# Editing a minibinder against a Planctomycetaceae protein

The target is a Planctomycetaceae protein annotated as "Signal peptide prediction".

Target sequence: MIIQILKWIWVSPWSLVGLVIGLISCSTGGSGRRVDHTLEFQGGLACWLLERTPIGAIAITVGHVILARNQAALDFTRNHERVHVKQYEKWGPLFVPAYFLLSGIVWMRGGKAYRDNPFEVEAFAIDDPHNHRPIV

Starting binder sequence: QSFMEDMQYEMMEPMLAILDYMREEARQKGYKDYDEIKRLTELAKKSPPPEAGKYFDEVSKLVEAQ

Co-folded model of the target and the binder:
């Protein structure tokens, strides 16, 4: 669909960065799958990068691409991370700067940089791991 | 505490929630590796974020192997 191609272009470079990492993950012991207009990758390079980042995340969204440490991390976080894909589609290349600006503002006001970030509040409202719901 | 350090500890919360879910699943379903899953889950709760991530990976592997 032409509209979805335009969304990928609009969200690049993030979607391209995610794709490159994901493809390398497939070559380094991981696996990948397409779900609608998103790509999901687990293991391999994606695991290595997430393991080594100072943030310690078990999954991350890079444009239209979800990267996870392993399949369990992907399955449990999929719906949460898909909210971020839609946020990327809305904000385009500016999503990452906006995310960190909002986290910084929240943190300087004494709030929780991650949990009180409006983007994360939206994503947790859709799917919070404390709900103990299996996600396929 | 720095901005990045605060973010690291906040992001541990969903990881630990998923660990608790996997431990409880292992208990209810009688997984043969339950004792190890329980031990690793408790270790993750007492560890800084990088170490907790490693325990999360180990538990995930054990659960997938059931």
């Amino acid at each position: 669909m032409i509209i979805q191609i335009l969304k990928w272009i609009w969200v690049s470079p993030w979607s391209l960065v995610g794709l490159v990492i994901g493809l390398i993950s497939c070559s380094t012991g991981g696996s990948g799958r397409r779900v609608d207009h998103t790509l999901e990758f687990q293991g391999g390079l994606a695991c290595w990068l997430l393991e080594r980042t100072p943030i310690g995340a078990i999954a991350i969204t890079v444009g239209h691409v979800i990267l996870a440490r392993n399949q369990a991390a992907l399955d449990f976080t999929r719906n949460h991370e898909r909210v971020h894909v839609k946020q990327y589609e809305k904000w385009g290349p500016l999503f990452v700067p906006a995310y960190f600006l909002l986290s910084g503002i929240v943190w300087m006001r004494g709030g929780k940089a991650y949990r009180d970030n409006p983007f994360e509040v939206e994503a947790f409202a859709i799917d919070d791991p404390h709900n103990h719901r299996p996600i396929v | 505490q720095s901005f990045m350090e605060d973010m690291q500890y906040e992001m541990m919360e969903p990881m630990l929630a998923i660990l608790d879910y996997m431990r409880e699943e292992a208990r209810q379903k009688g997984y043969k590796d339950y004792d190890e899953i329980k031990r690793l889950t408790e270790l993750a709760k007492k560890s800084p974020p990088p170490e907790a991530g490693k325990y999360f990976d180990e538990v995930s592997k054990l659960v997938e192997a059931q």

All structures and binding outcomes here are computed, and none has been tested by experiment.

## Asp6Tyr and Glu13Ala

What effect do Asp6Tyr and Glu13Ala have on binding?

Prediction: Very unfavourable; binding suffers greatly.

In the starting binder's first helix, Asp6 hydrogen-bonds to target Trp107 and Glu13 forms a salt bridge with target Arg115. The edits remove both acidic groups, but this candidate cannot be placed reliably on the target, so its contacts are unknown.

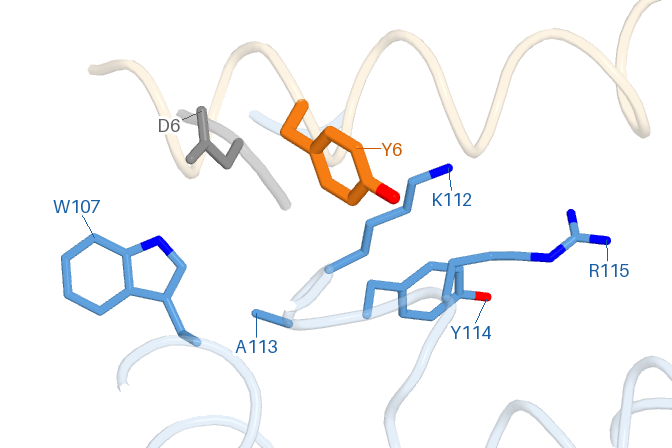
Asp6Tyr near target Trp107 and Arg115, with the old side chain gray, the new one orange and target residues blue. The close-ups each come from a single predicted structure, whose polar contacts are dashed; the text goes by what most predictions agree on, which may be fewer bonds.

## Phe3Thr and Glu13Asp

How would you describe the impact of Phe3Thr with Glu13Asp?

Prediction: Strongly negative, most likely.

Near the binder's N-terminus, Phe3 rests against target Ser103, Trp107 and Ala113. Threonine offers less surface, and the shorter Asp13 may struggle to reach target Arg115. No dependable complex emerges to check either idea.

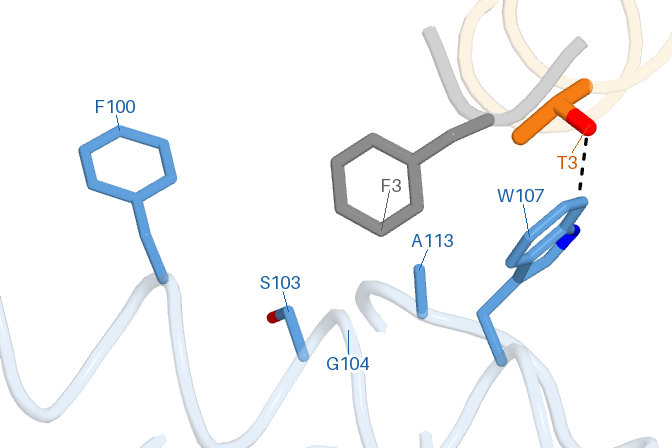
Phe3Thr near target Ser103, Trp107 and Ala113.

## Glu10Leu

Should Glu10Leu be avoided?

Prediction: Yes, binding drops sharply.

Glu10, in the binder's first helix, hydrogen-bonds to the backbone of target Ala113, Tyr114 and Arg115. Leucine's side chain cannot make such bonds, which probably explains why this candidate finds no convincing position on the target.

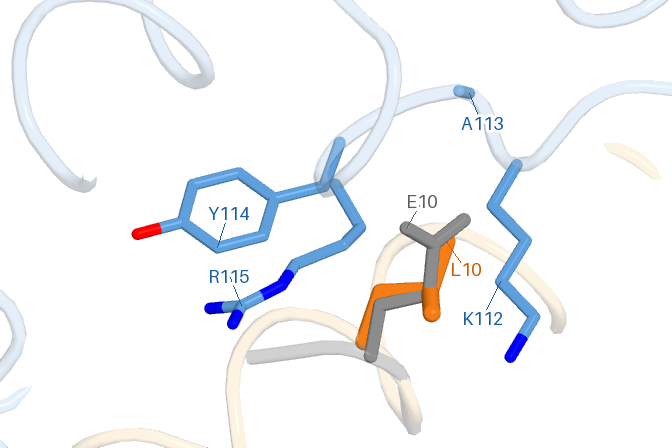
Glu10Leu beside target Lys112 through Arg115.

## Asp6Ile

What is your call on Asp6Ile: keep, cut, or indifferent?

Prediction: Cut; binding worsens.

Isoleucine still touches target Trp107 but lacks aspartate's hydrogen bond to it. A bulky, branched side chain may suit this spot poorly, though the contacts do not settle the cause.

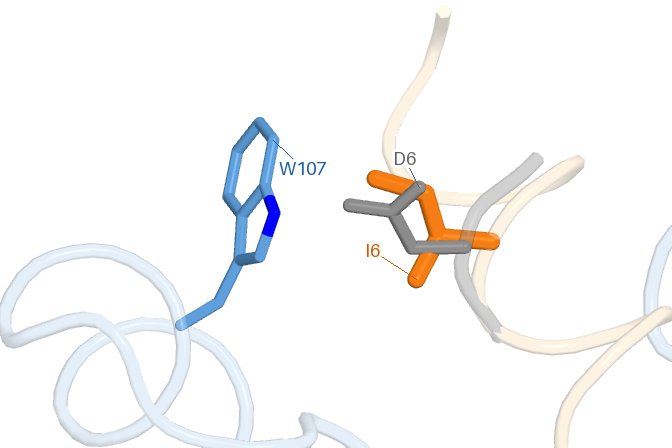
Asp6Ile beside target Trp107.

## Pro14Asp and Ser60Ala

How would you characterise the effect of Pro14Asp with Ser60Ala?

Prediction: Favourable; binding improves.

Midway along the binder's first helix, Pro14 touches only target Pro129. Aspartate keeps that contact and adds packing with target Phe124, hydrogen bonds to Tyr114 and His130, and a salt bridge with Arg115. In the third helix, Ser60Ala trades a hydrogen bond to target Asn70 for packing.

The new polar network plausibly helps, although neither edit is tested alone. This candidate becomes the current lead.

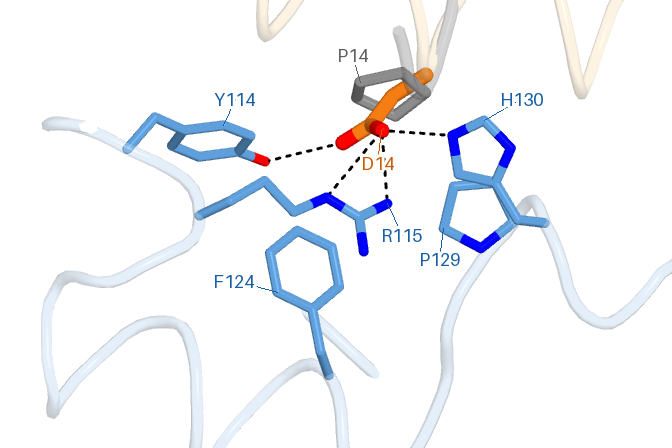
Pro14Asp among target Tyr114, Arg115 and His130.

## Phe3Leu and Ala60Gln

What impact would you expect from Phe3Leu with Ala60Gln?

Prediction: Most likely a large negative one.

Leucine retains target Trp107 but loses Ser103 and Ala113, while glutamine adds target Ala72. Binder Asp14 also loses its hydrogen bond to target His130. Reduced packing at position 3 may contribute, but either edit could be responsible.

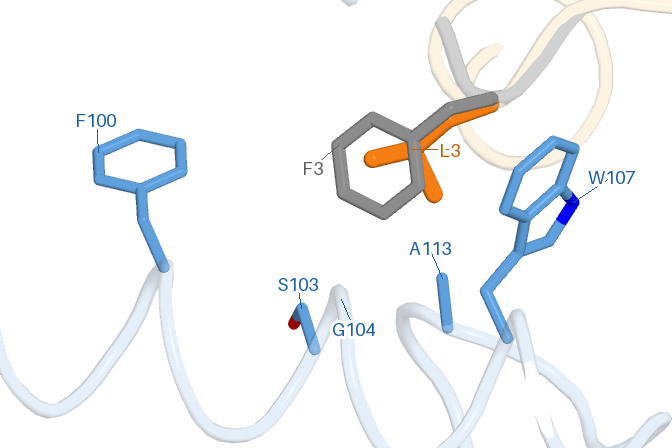
Phe3Leu near target Ser103, Trp107 and Ala113.

## Asp6Ile and Asp14Ile

Should the pairing of Asp6Ile and Asp14Ile be avoided?

Prediction: Yes, binding falls steeply.

Binder Ile6 only grazes target Trp107. Binder Ile14 lies against target Ile58, Tyr114, Phe124 and His130, without aspartate's hydrogen bonds or salt bridge. Asp6Ile already fares poorly alone, and losing this network probably adds to the cost.

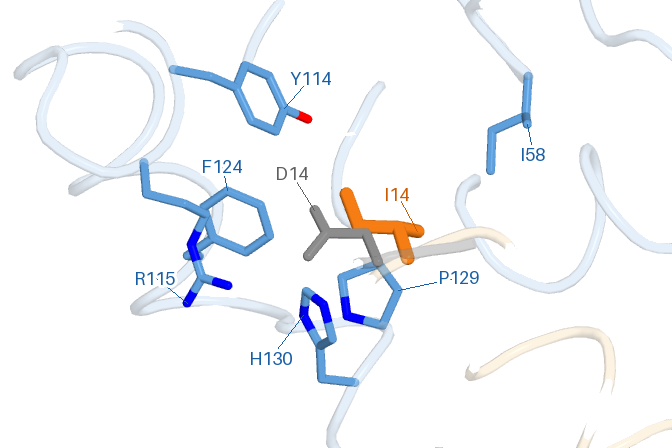
Asp14Ile among target Tyr114, Arg115, Phe124 and His130.

## Asp57Asn

Keep, cut, or indifferent: where does Asp57Asn fall?

Prediction: Indifferent; binding is about flat.

In the binder's third helix, Asp57 forms a salt bridge with target Arg69 but sits near the like charge of target Glu51. Asparagine gives up the bridge and hydrogen-bonds to Glu51, keeping the bond to target Asn70. Lost attraction and relieved repulsion may cancel. The current lead retains Asp57.

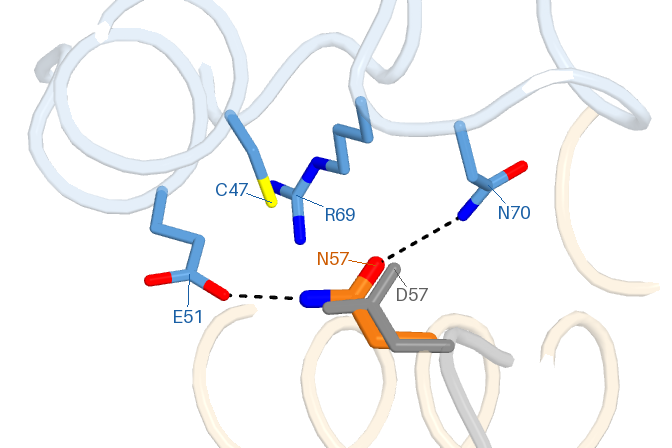
Asp57Asn near target Glu51, Arg69 and Asn70.

## Ile18Ala

How does Ile18Ala affect binding?

Prediction: Favourably; binding improves.

Alanine keeps this first-helix position against target Phe76 while releasing Pro129. Nearby, binder Ala17 gains contact with target Phe76, and binder Glu13 regains its salt bridge with target Arg115. The smaller side chain may let the helix settle better. The edit joins the current lead.

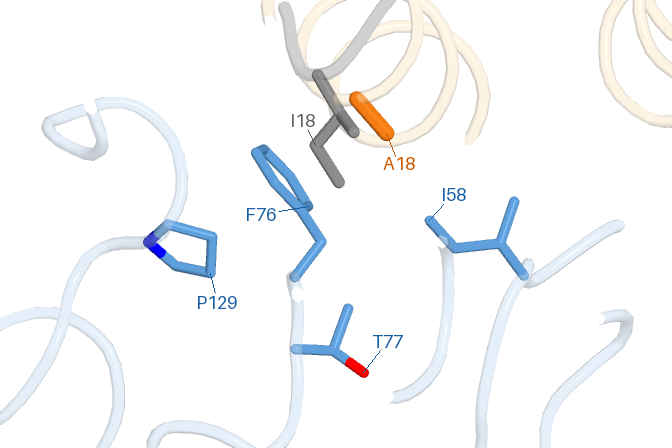
Ile18Ala near target Phe76 and Pro129.

## Glu13Gln and Phe56Ala

How would you describe the impact of Glu13Gln with Phe56Ala?

Prediction: Very negative, in all likelihood.

Neutral glutamine loses the salt bridge to target Arg115. In the binder's third helix, Phe56 covers target Ile58, Arg69 and Ala73, whereas alanine makes no lasting contact. A charge pair and aromatic packing vanish together, so their costs cannot be separated.

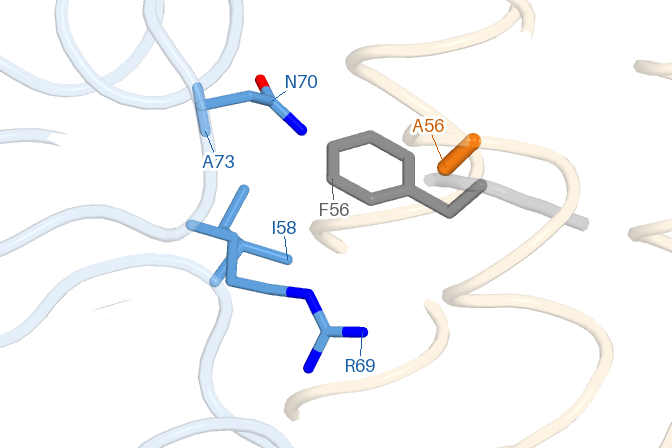
Phe56Ala near target Ile58, Arg69 and Ala73.

## Asp14Asn and Asp57Phe

Should Asp14Asn with Asp57Phe be avoided?

Prediction: Yes, binding drops.

Asparagine keeps the hydrogen bond to target Tyr114 but loses the links to His130 and Arg115. Phenylalanine forfeits the salt bridge with target Arg69 and hardly reaches Glu51. Both edits seem to surrender polar contacts for little return.

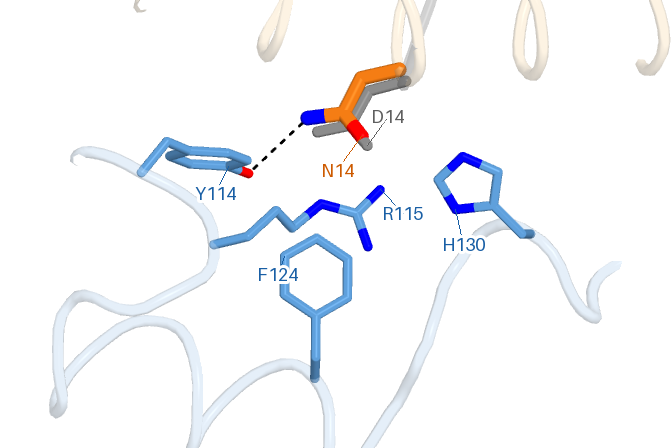
Asp14Asn among target Tyr114, Arg115 and His130.

## Ser2Met and Gln8Trp

What is your call on Ser2Met with Gln8Trp: keep, cut, or indifferent?

Prediction: Cut; binding becomes much worse.

Methionine, just before the first helix, settles against target Trp107. Within that helix, tryptophan touches target Pro54 and Ile55 but loses glutamine's hydrogen bond to the Pro54 backbone. Binder Met4 loses both of those target residues, suggesting that the large ring crowds it out.

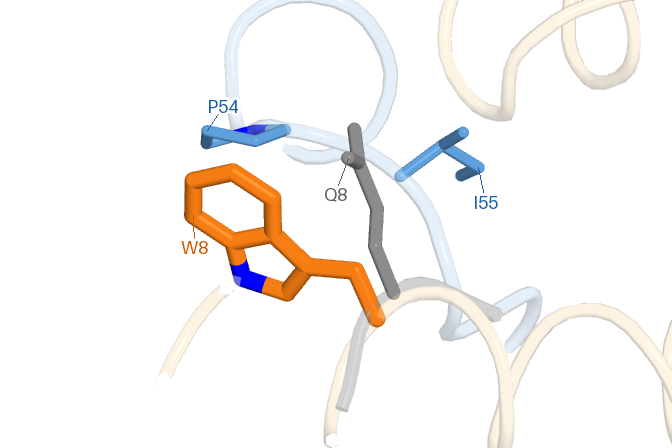
Gln8Trp beside target Pro54 and Ile55.

## Glu10Val and Ala18Met

What effect do Glu10Val and Ala18Met have on binding?

Prediction: Highly unfavourable; binding suffers badly.

Valine touches target Tyr114 and Arg115 without glutamate's bonds to the target backbone. Methionine spreads across target Ile58, Ala72, Ala73 and Phe76, while binder Asp14 loses its salt bridge. Extra packing apparently cannot replace the polar anchors.

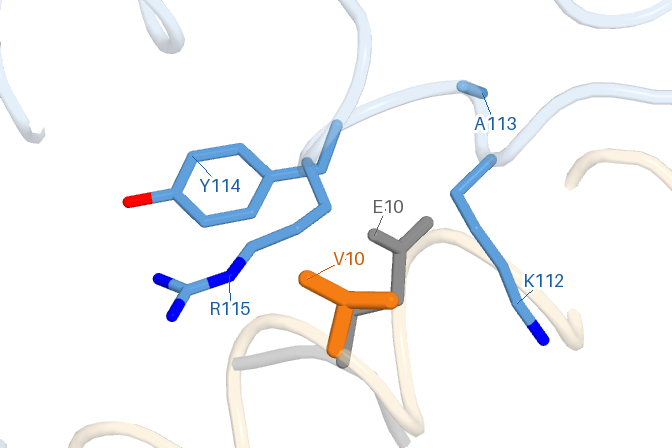
Glu10Val beside target Lys112 through Arg115.

## Asp6Ala and Met11Asn

What impact would you expect from Asp6Ala with Met11Asn?

Prediction: Positive, most likely.

In the binder's first helix, Met11 lies against target Ile55, Ala57 and Tyr114. Asparagine hydrogen-bonds to the Ile55 backbone, keeps the other two contacts and adds target Gly56. This may outweigh the hydrogen bonds lost from binder position 6 to target Trp107 and from binder Gln8 to target Pro54, though neither edit is isolated. Both enter the current lead.

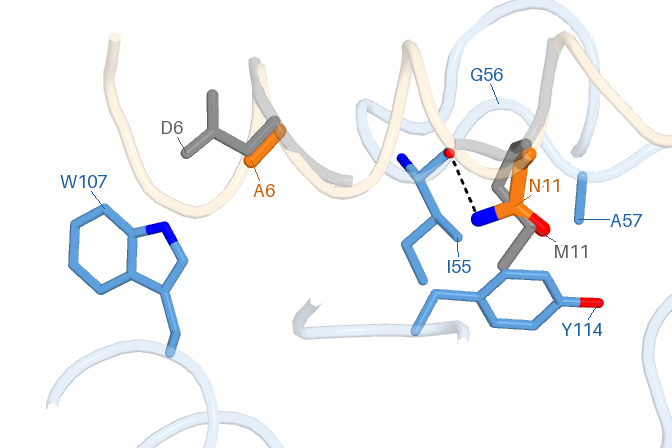
Met11Asn and Asp6Ala with target Ile55, Gly56, Ala57, Trp107 and Tyr114.

## Phe3Trp and Glu25Asp

Should Phe3Trp with Glu25Asp be avoided?

Prediction: Yes, binding weakens greatly.

Tryptophan keeps phenylalanine's partners and adds target Phe100. Farther along the first helix, aspartate touches target Pro134 just as glutamate does. These contacts do not explain the decline.

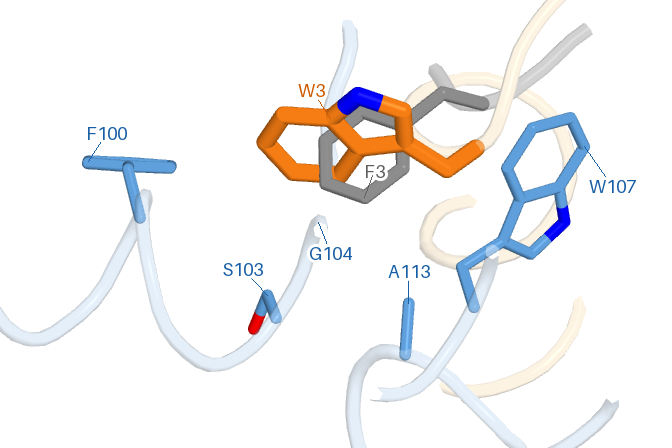
Phe3Trp near target Phe100, Ser103 and Trp107.

## Glu13Asn and Ala18Lys

Keep, cut, or indifferent: how do you judge Glu13Asn with Ala18Lys?

Prediction: Cut; binding worsens severely.

Asparagine loses the salt bridge to target Arg115. Lysine brings a long, charged side chain against nonpolar target Ile58, Phe76 and Pro129, and binder Asp14 loses its hydrogen bond to target Tyr114. Both edits may contribute.

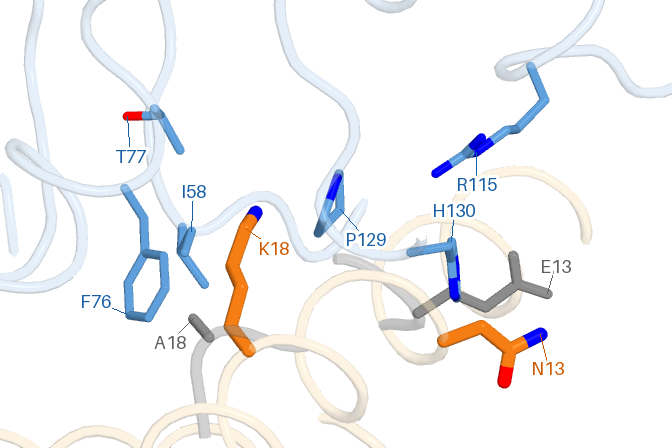
Ala18Lys and Glu13Asn with target Ile58, Phe76, Arg115 and Pro129.

## The final design

The best design carries Asp6Ala, Met11Asn, Pro14Asp, Ile18Ala and Ser60Ala. It is predicted to bind far better than the start, with a confidently modelled interface.

Final binder sequence: QSFMEAMQYENMEDMLAALDYMREEARQKGYKDYDEIKRLTELAKKSPPPEAGKYFDEVAKLVEAQ

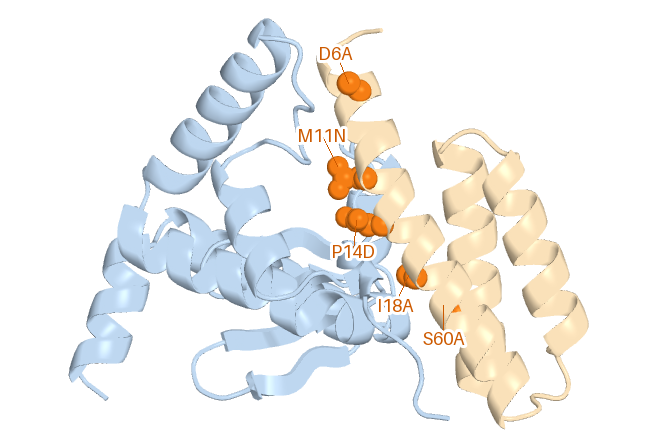
The final complex, with the target pale blue, the binder pale orange and side chains that differ from the start as orange spheres.

## What this target wants from a binder

The predictions favor three acidic residues on the binder's first helix. Glu10 bonds to the target backbone from Ala113 to Arg115, Glu13 pairs with target Arg115, and Asp14 links target Tyr114, Arg115 and His130. Of these, only Glu10 is tested alone.

They also favor a small alanine at binder position 18, facing target Phe76. Paired edits suggest asparagine at 11 for the target Ile55 backbone, and phenylalanine at 3 and 56 for the patches around target Trp107 and Ile58, respectively. Alanine is accommodated at 6 and 60.

The modelled outcomes argue against neutralising the acidic trio, resizing Phe3 or shrinking Phe56, and placing bulky side chains at 6, 8 or 18. Added packing does not rescue candidates that give up the central polar contacts.